A loop glutamate, flanked by an isoleucine, a serine and a leucine, marks the binding site on this target, a predicted pPIWI-associating nuclease group 2 domain-containing protein from a Gammaproteobacteria bacterium. All structures and binding outcomes here were computed, not measured.

Target: MNKQFESYFLNALYNAKIEQIIKTYKDKGFSCTTFVKIDDVQFDVIVKNPEKTIAFEIQVAPKPEDLKHVETRHQKAKSLGYNFRVVTINKPINPAIAIGWLNQALSNYLLNNPPKILQSTTYHTHLNQVKTEAQSIEISELSAKVYVEGGIYVDFQYGADEERLIEETFPFEGEILLNLVKKEIKQAQLNIDDSHWCR

Starting nanobody (VHH): EVQLVESGGGLVQPGGSLRLSCAASGRIPSGQVLGWFRQAPGQEREFVALIGQTTGRTDYSDSAKGRFTISRDNAKNTVYLQMNSLKPEDTGVYFCAAVDLLFILGDYWGQGTQVTVSS

Co-folded model of the target and the binder:
């Protein structure tokens, strides 16, 4: 279970909901303000036109204890003459870990740091593609550590004619350290299964 | 809505220094990182410096490393870019940004401040 990824994902859902509310109410002619603190109470979004003011509270994957303070914020909104709305976002069951540049970055890394399957002496050895499936991620703002499973797809040509072309897939797993700013791999520790490969 | 307002740009001679400021109104979403991008005339916007909100870790473009320093004042909700040893190729519009490096969900950008390095 990747608790850090879950927290990061829930925060992204929270922010997306705020943007959705802002867009909806700006299109209706409201002014919109976020994270408004009034005395000891904070509202996530306040939208206002000449006729009314609406204060929003956004609850992402709330636990029962998170809901205890809703009445306090409701009463504060009422005392200010605001309408009050609670928006609840349920936790998705299995959010996918998707890093759109990872396959290409790993392919580049393997070409610059070739494992023995790419060092074999054939007429031509070509790294066709790399496919990854991220299993877990540990994010530290500018960097991340990802555990992946995947396949390395290699074409081995043993002679000048195309009849001596053999296509192989090498399963792998391991940890990859990412630079999220530059979209590069800092380090990879991969276990590549080449047990079916004879040289 | 988070609003980012840059200031501190201007005209400076080569070898000079400028300090850019970026004031944020509202709360920058947790998980986003803060920093600076720039755009020279006829070129695409490019990364200059980023700082993590929680960790304080920084990263710089190759052209900025060693000359520019990004920092943050949490009390003022402000991010700074100290630019030293400025060169004519640093000329451009500098944008403050709050960006999501993993998901592309609601990046925030300032209006930009002009920096011109010329004798």
């Amino acid at each position: 279970m990747n608790k850090q990824f879950e927290s990061y994902f829930l925060n992204a859902l929270y922010n997306a909901k705020i943007e959705q509310i802002i867009k909806t109410y700006k299109d209706k002619g409201f002014s919109c303000t976020t994270f408004v603190k009034i005395d000891d109470v904070q509202f996530d979004v306040i939208v206002k036109n000449p006729e009314k003011t609406i204060a929003f509270e956004i609850q992402v994957a709330p636990k029962p204890e998170d809901l205890k303070h809703v009445e306090t914020r409701h009463q504060k909104a009422k005392s200010l003459g605001y309408n009050f709305r609670v928006v609840t976002i349920n936790k998705p069951i299995n959010p996918a870990i998707a890093i759109g540049w990872l396959n290409q970055a790993l392919s580049n890394y393997l070409l610059n740091n070739p494992p023995k399957i790419l060092q074999s002496t054939t007429y031509h050895t070509h790294l066709n593609q790399v496919k990854t499936e991220a299993q877990s991620i540990e994010i530290s703002e500018l960097s991340a550590k990802v555990y992946v499973e995947g396949g390395i797809y290699v074409d081995f040509q043993y002679g000048a004619d195309e009849e001596r072309l053999i296509e192989e897939t090498f399963p792998f797993e391991g940890e990859i350290l990412l630079n999220l700013v530059k979209k590069e791999i800092k380090q990879a520790q991969l276990n590549i299964d080449d047990s079916h490969w004879c040289r | 809505e988070v609003q980012l307002v840059e200031s501190g740009g201007g005209l400076v001679q080569p070898g000079g220094s400028l300090r850019l400021s970026c004031a944020a109104s509202g709360r920058i979403p947790s998980g986003q990182v803060l920093g600076w991008f720039r755009q020279a005339p006829g070129q695409e916007r490019e990364f200059v410096a980023l700082i993590g909100q929680t960790t304080g870790r920084t990263d710089y473009s190759d052209s900025a490393k060693g000359r520019f320093t990004i920092s943050r004042d949490n009390a003022k909700n402000t991010v700074y870019l100290q630019m030293n040893s400025l060169k004519p190729e640093d000329t451009g519009v500098y944008f403050c940004a709050a960006v999501d490096l993993l998901f592309i969900l609601g990046d925030y950008w300032g209006q930009g401040t002009q920096v011109t390095v010329s004798s």

Numbering is sequential along each chain, with no antibody scheme applied. At the start, the binder's CDR2 hydrogen-bonded to that glutamate, Glu141. CDR1 lay against target Asn15 and Phe35, while CDR3 leucines reached target Tyr8, Ala12, Ile139, Leu142 and Val181.

## Positions 29 and 30

Modeling suggested that, with Pro29Ser and Ser30Asp in CDR1, the binder lost much of its affinity. Pro29 had rested on target Asn15, and Ser30 had grazed Asn11. The variant could not be placed reliably, so its contacts offered no explanation. The starting design remained the current lead.

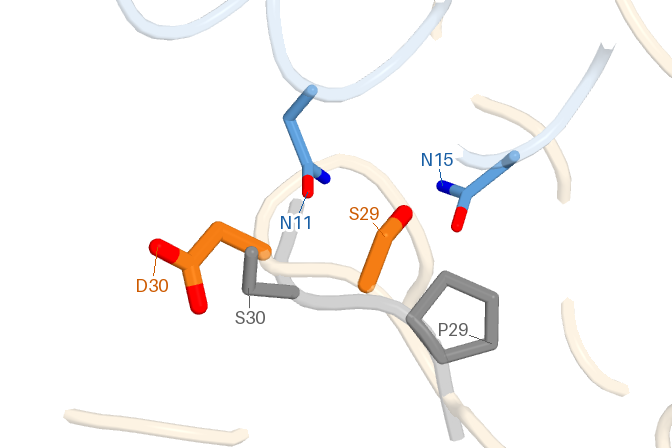
Pro29Ser and Ser30Asp are overlaid on the earlier pose near target Asn11 and Asn15, with old side chains gray, new ones orange and target residues blue. Only one of the repeated predictions is pictured each time, with dashes for its possible hydrogen bonds; only those that persist from model to model count as bonds in the text.

## Positions 57 and 106

Per the model, binding after Arg57Glu and Gly106Leu moved upward. In CDR2, Arg57 had sat near target Lys186, whereas Glu57 settled against Leu142. Leu106 in CDR3 only brushed target Glu19. Relief of charge repulsion may have helped, though the edits were tested together. Both were kept.

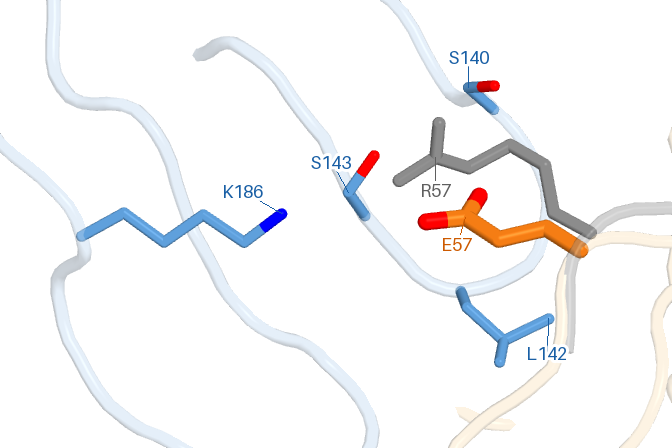
Arg57Glu is shown with target Ser140, Leu142, Ser143 and Lys186.

## Positions 32, 104 and 105

With Gln32Tyr, Ile104Pro and Leu105Val, the binder was predicted to hold the target more firmly. Pro104 gave up the isoleucine's contacts with target Phe5, Tyr8 and Ala12, but binder Phe103 now met Phe5, Tyr8 and Phe9, perhaps a better match for that aromatic patch. Val105 lay on target Ala16 rather than Ala12, and Tyr32 made only glancing contact. All three edits carried forward.

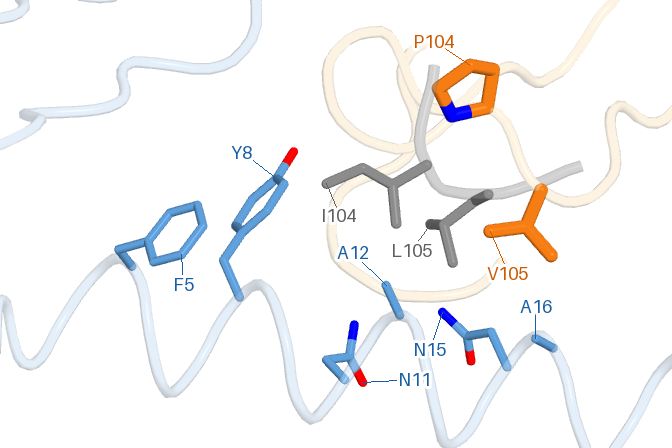
Ile104Pro and Leu105Val are shown with target Phe5, Tyr8, Ala12 and Ala16.

## Position 106

When Leu106Glu was applied, computed binding went up. Glu106 lay closer against target Glu19 than the leucine had, an unlikely benefit given their like charges. The gain may instead have come from new hydrogen bonds, from binder Ser30 to target Asn15 and from binder Glu57 to the target's Leu142 backbone. This variant became the current lead.

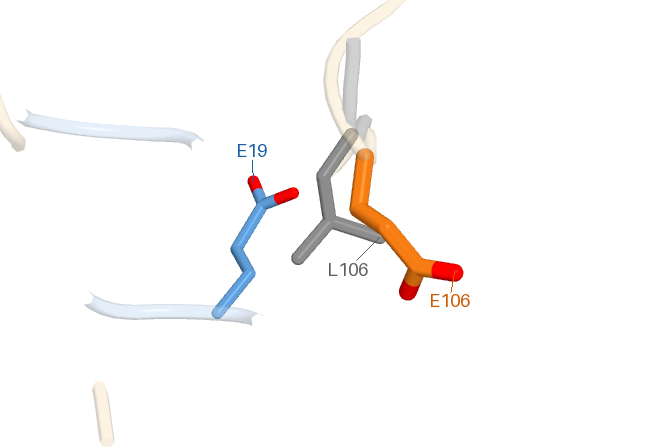
Leu106Glu is shown beside target Glu19.

## Positions 30 and 50

Upon Ser30Gly and Leu50Gln, modeling suggested a large loss of affinity. Gly30 lacked the serine's hydrogen bonds to target Asn11 and Asn15, and Gln50 kept contact with target Val181 but lost Leu142. A looser CDR1 and a polar group on a hydrophobic patch could each have contributed. Neither edit was kept.

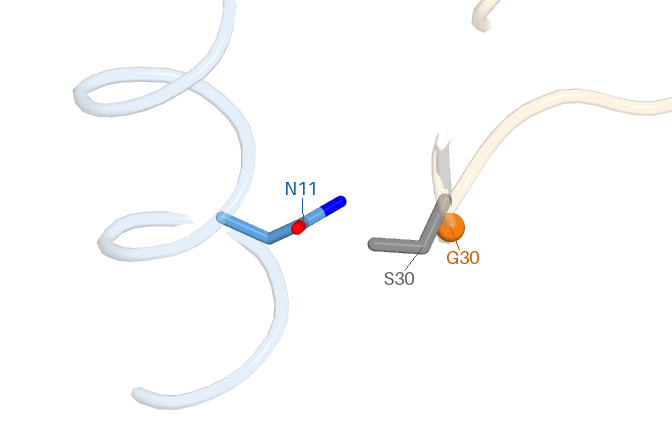
Ser30Gly is shown beside target Asn11.

## Position 54

After Thr54Arg, modeled binding moved neither up nor down to any clear degree. Arg54 added a hydrogen bond to target Tyr8 and kept the bond to Glu141. That bond used the binder's backbone, which probably explains why the side chain mattered little. The current lead was unchanged.

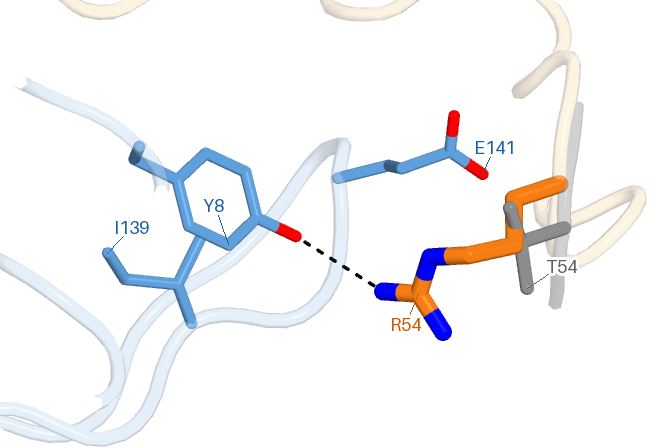
Thr54Arg is shown with target Tyr8, Ile139 and Glu141.

## Positions 32, 52 and 102

With Tyr32His, Gly52Ala and Leu102Pro, the binder was expected to hold the target far less firmly, and no dependable pose emerged. Tyr32 had contacted target Asn15, Gly52 had skimmed Glu141 and Leu142, and Leu102 had rested on Ile139 and Leu180. Proline may have removed that packing or bent CDR3, but its effect was not isolated. The edits were dropped.

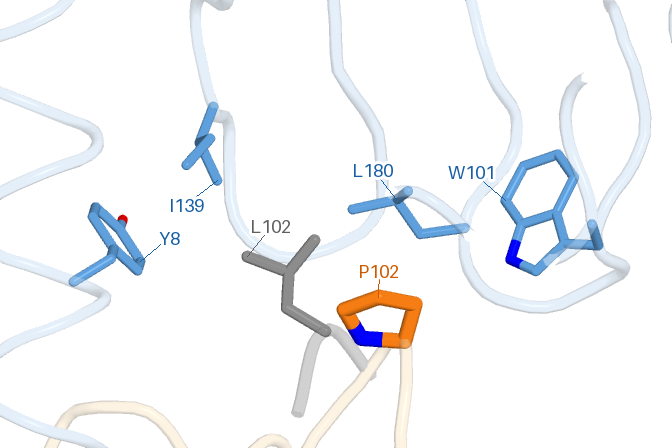
Leu102Pro is overlaid on the earlier pose near target Tyr8, Trp101, Ile139 and Leu180.

## Position 27

When Arg27Phe was applied, predicted binding went down. The long arginine had lain against target Phe35, which the new ring hardly reached. Binder Pro29 also left Phe35, and Ser30 lost its backbone bond to target Asn15, suggesting a wider disturbance of CDR1. Arg27 stayed.

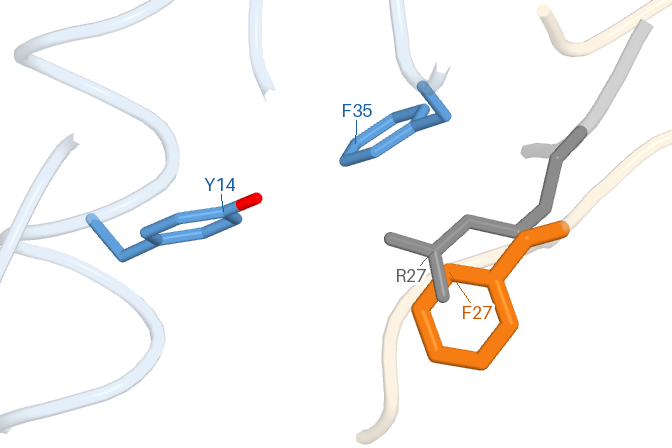
Arg27Phe is shown with target Tyr14 and Phe35.

## Positions 55 and 57

Modeling suggested that Thr55Ser with Glu57Arg cost the binder much of its affinity. Ser55 kept the hydrogen bonds to target Glu141 but lost the threonine's packing. Arg57 gave up bonds to target Ser140, Ser143 and the Leu142 backbone, plausibly because it cannot accept hydrogen bonds as glutamate does. The pose shifted, CDR1 lost contacts, and the variant was set aside.

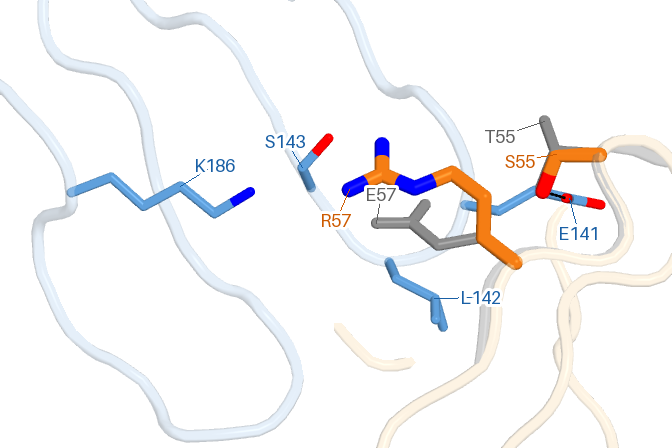
Thr55Ser and Glu57Arg are shown near target Glu141, Leu142, Ser143 and Lys186, with the old binder overlaid on the new pose.

## Position 57

Per the model, binding after Glu57Tyr moved sharply downward. No reliable pose was found, but a bulky neutral ring probably could not replace the carboxylate's hydrogen bonds around target Ser140 and Ser143. The current lead kept Glu57.

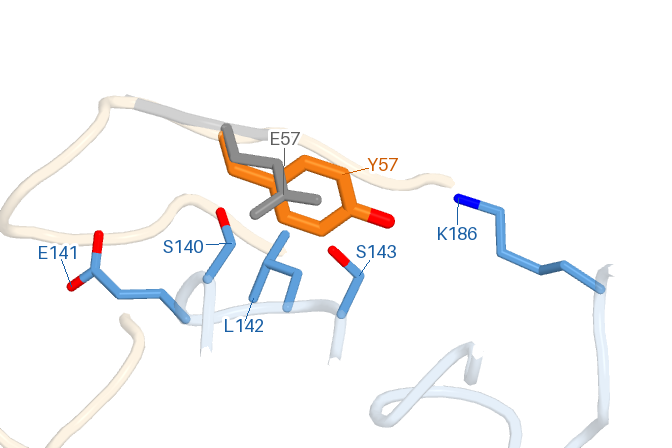
Glu57Tyr is overlaid on the earlier pose near target Ser140, Leu142, Ser143 and Lys186.

## Positions 50 and 54

With Leu50Ile and Thr54Ala, the binder held the target more firmly in the model. Ile50 still covered target Leu142 and Val181, and Ala54 preserved the backbone bond to Glu141. Binder Glu57 actually lost two hydrogen bonds, so the contacts did not explain the gain. Both edits carried forward.

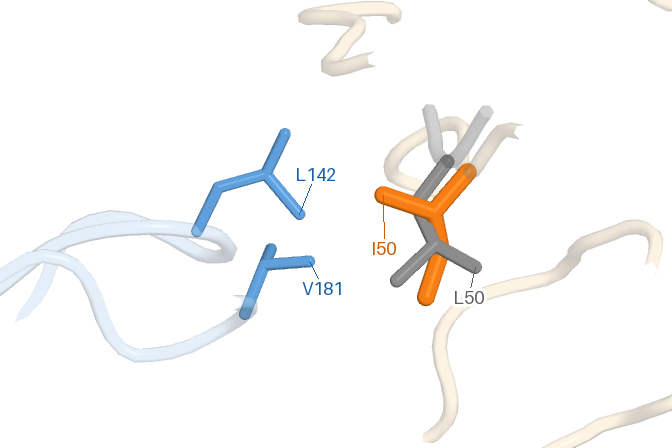
Leu50Ile is shown with target Leu142 and Val181.

## Position 29

When Pro29Ser was applied alone, computed binding fell. Ser29 hydrogen-bonded to target Asn11 and Asn15, but neither it nor binder Arg27 stayed against target Phe35. The new polar contacts apparently did not repay the lost packing and rigidity, and Pro29 was retained.

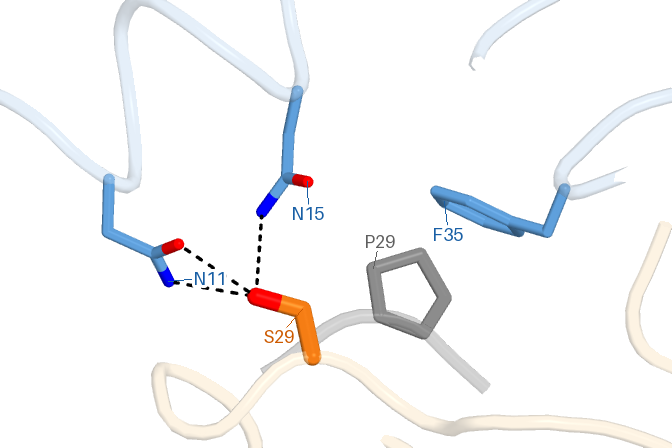
Pro29Ser is shown with target Asn11, Asn15 and Phe35.

## Positions 29, 33 and 54

Upon Pro29Tyr, Val33Asn and Ala54Arg, modeling suggested a steep loss of affinity. Tyr29 reached beyond target Phe35 to Asn15, Ile18 and Glu19, but Asn33 lost the valine's hydrophobic contact with Leu142. Arg54 kept its backbone bond and had been tolerated earlier, making the CDR1 edits the likelier causes. None was kept.

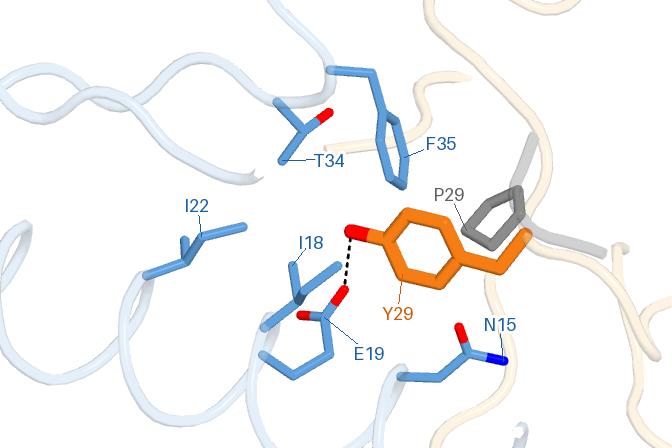
Pro29Tyr is shown with target Asn15, Ile18, Glu19 and Phe35.

## Position 105

After Val105Leu, which restored the starting residue, predicted binding moved upward. In the current lead, valine had rested only on target Ala12, whereas leucine spanned Ala12, Asn15, Ala16 and Glu19. Its extra reach seemed to suit the shallow helix face left by the two alanines. Binder Tyr32 and Glu106 also gained hydrogen bonds to target Glu19. The edit was kept.

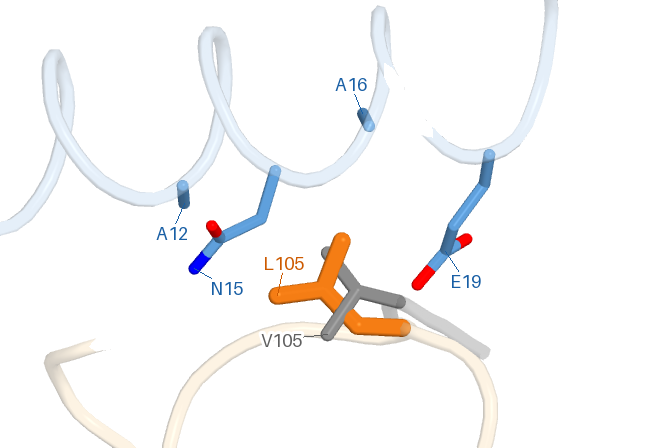
Val105Leu is shown with target Ala12, Asn15, Ala16 and Glu19.

## Positions 50, 102 and 106

With Ile50Met, Leu102Tyr and Glu106Lys, the binder was predicted to hold the target about as firmly. Met50 kept the same partners, Tyr102 stayed on target Ile139 and bonded to the Ala98 backbone, and Lys106 formed a salt bridge with target Glu19. Hydrogen bonds lost by binder Tyr32 and Glu57 may have offset these gains. The current lead stood.

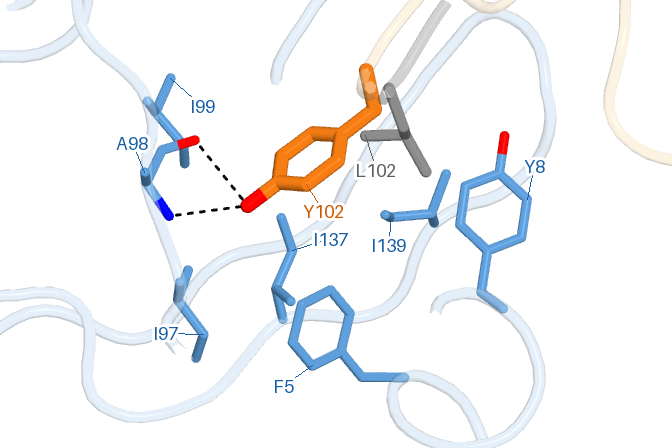
Leu102Tyr is shown with target Phe5, Ala98, Ile137 and Ile139.

## Positions 101 and 105

When Leu101Tyr and Leu105Asn were applied, computed binding dropped sharply, leaving no trustworthy pose. Leu101 had nestled among target Leu142, Leu180 and Val181, where tyrosine may be too large. Asparagine probably suited the target's Ala12 and Ala16 surface poorly. The effects could not be separated, and both edits were discarded.

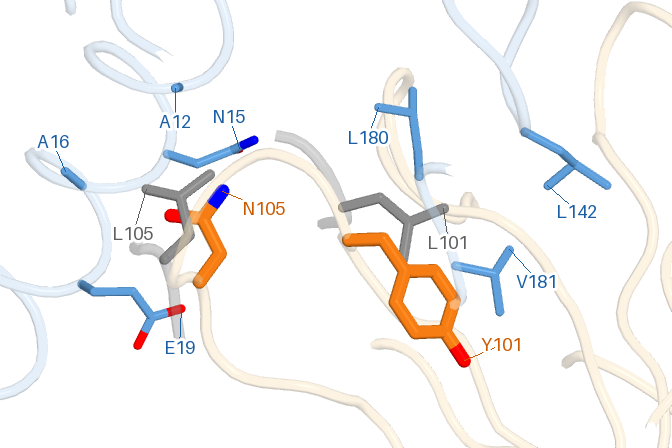
Leu101Tyr and Leu105Asn are shown with target Ala12, Ala16, Leu142, Leu180 and Val181.

## The overall lead

The best design was the Val105Leu variant, predicted to bind far better than the start and modeled with a confident interface. It differed from the start by Gln32Tyr, Leu50Ile, Thr54Ala, Arg57Glu, Ile104Pro and Gly106Glu.

Final sequence: EVQLVESGGGLVQPGGSLRLSCAASGRIPSGYVLGWFRQAPGQEREFVAIIGQATGETDYSDSAKGRFTISRDNAKNTVYLQMNSLKPEDTGVYFCAAVDLLFPLEDYWGQGTQVTVSS

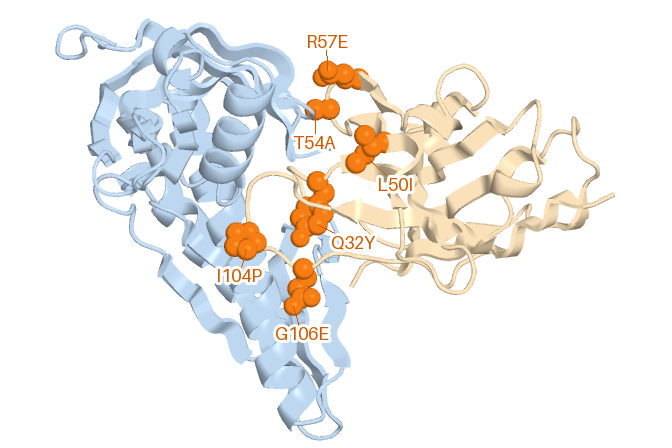
The final complex is shown with the target pale blue, the binder pale orange and side chains that differ from the start as orange spheres.

The predictions favored a hydrophobic CDR3, with Leu101 on target Leu142, Leu180 and Val181, Leu102 on Ile139, Phe103 on the aromatic patch, and Leu105 along the helix. Binder Val33 and Ile50 added nonpolar cover around target Leu142. In CDR2, they favored backbone bonds from positions 53 to 55 to target Glu141, with latitude in the side chain at 54, and glutamate at 57 beside target Ser140. In CDR1, they favored keeping Arg27, Pro29 and Ser30 near target Phe35, Asn11 and Asn15.

The clearest changes to avoid were arginine or tyrosine at binder position 57, phenylalanine at 27 and serine at 29. Polar residues at 33, 50 or 105, tyrosine at 101 and proline at 102 also accompanied large predicted losses, though only alongside other edits.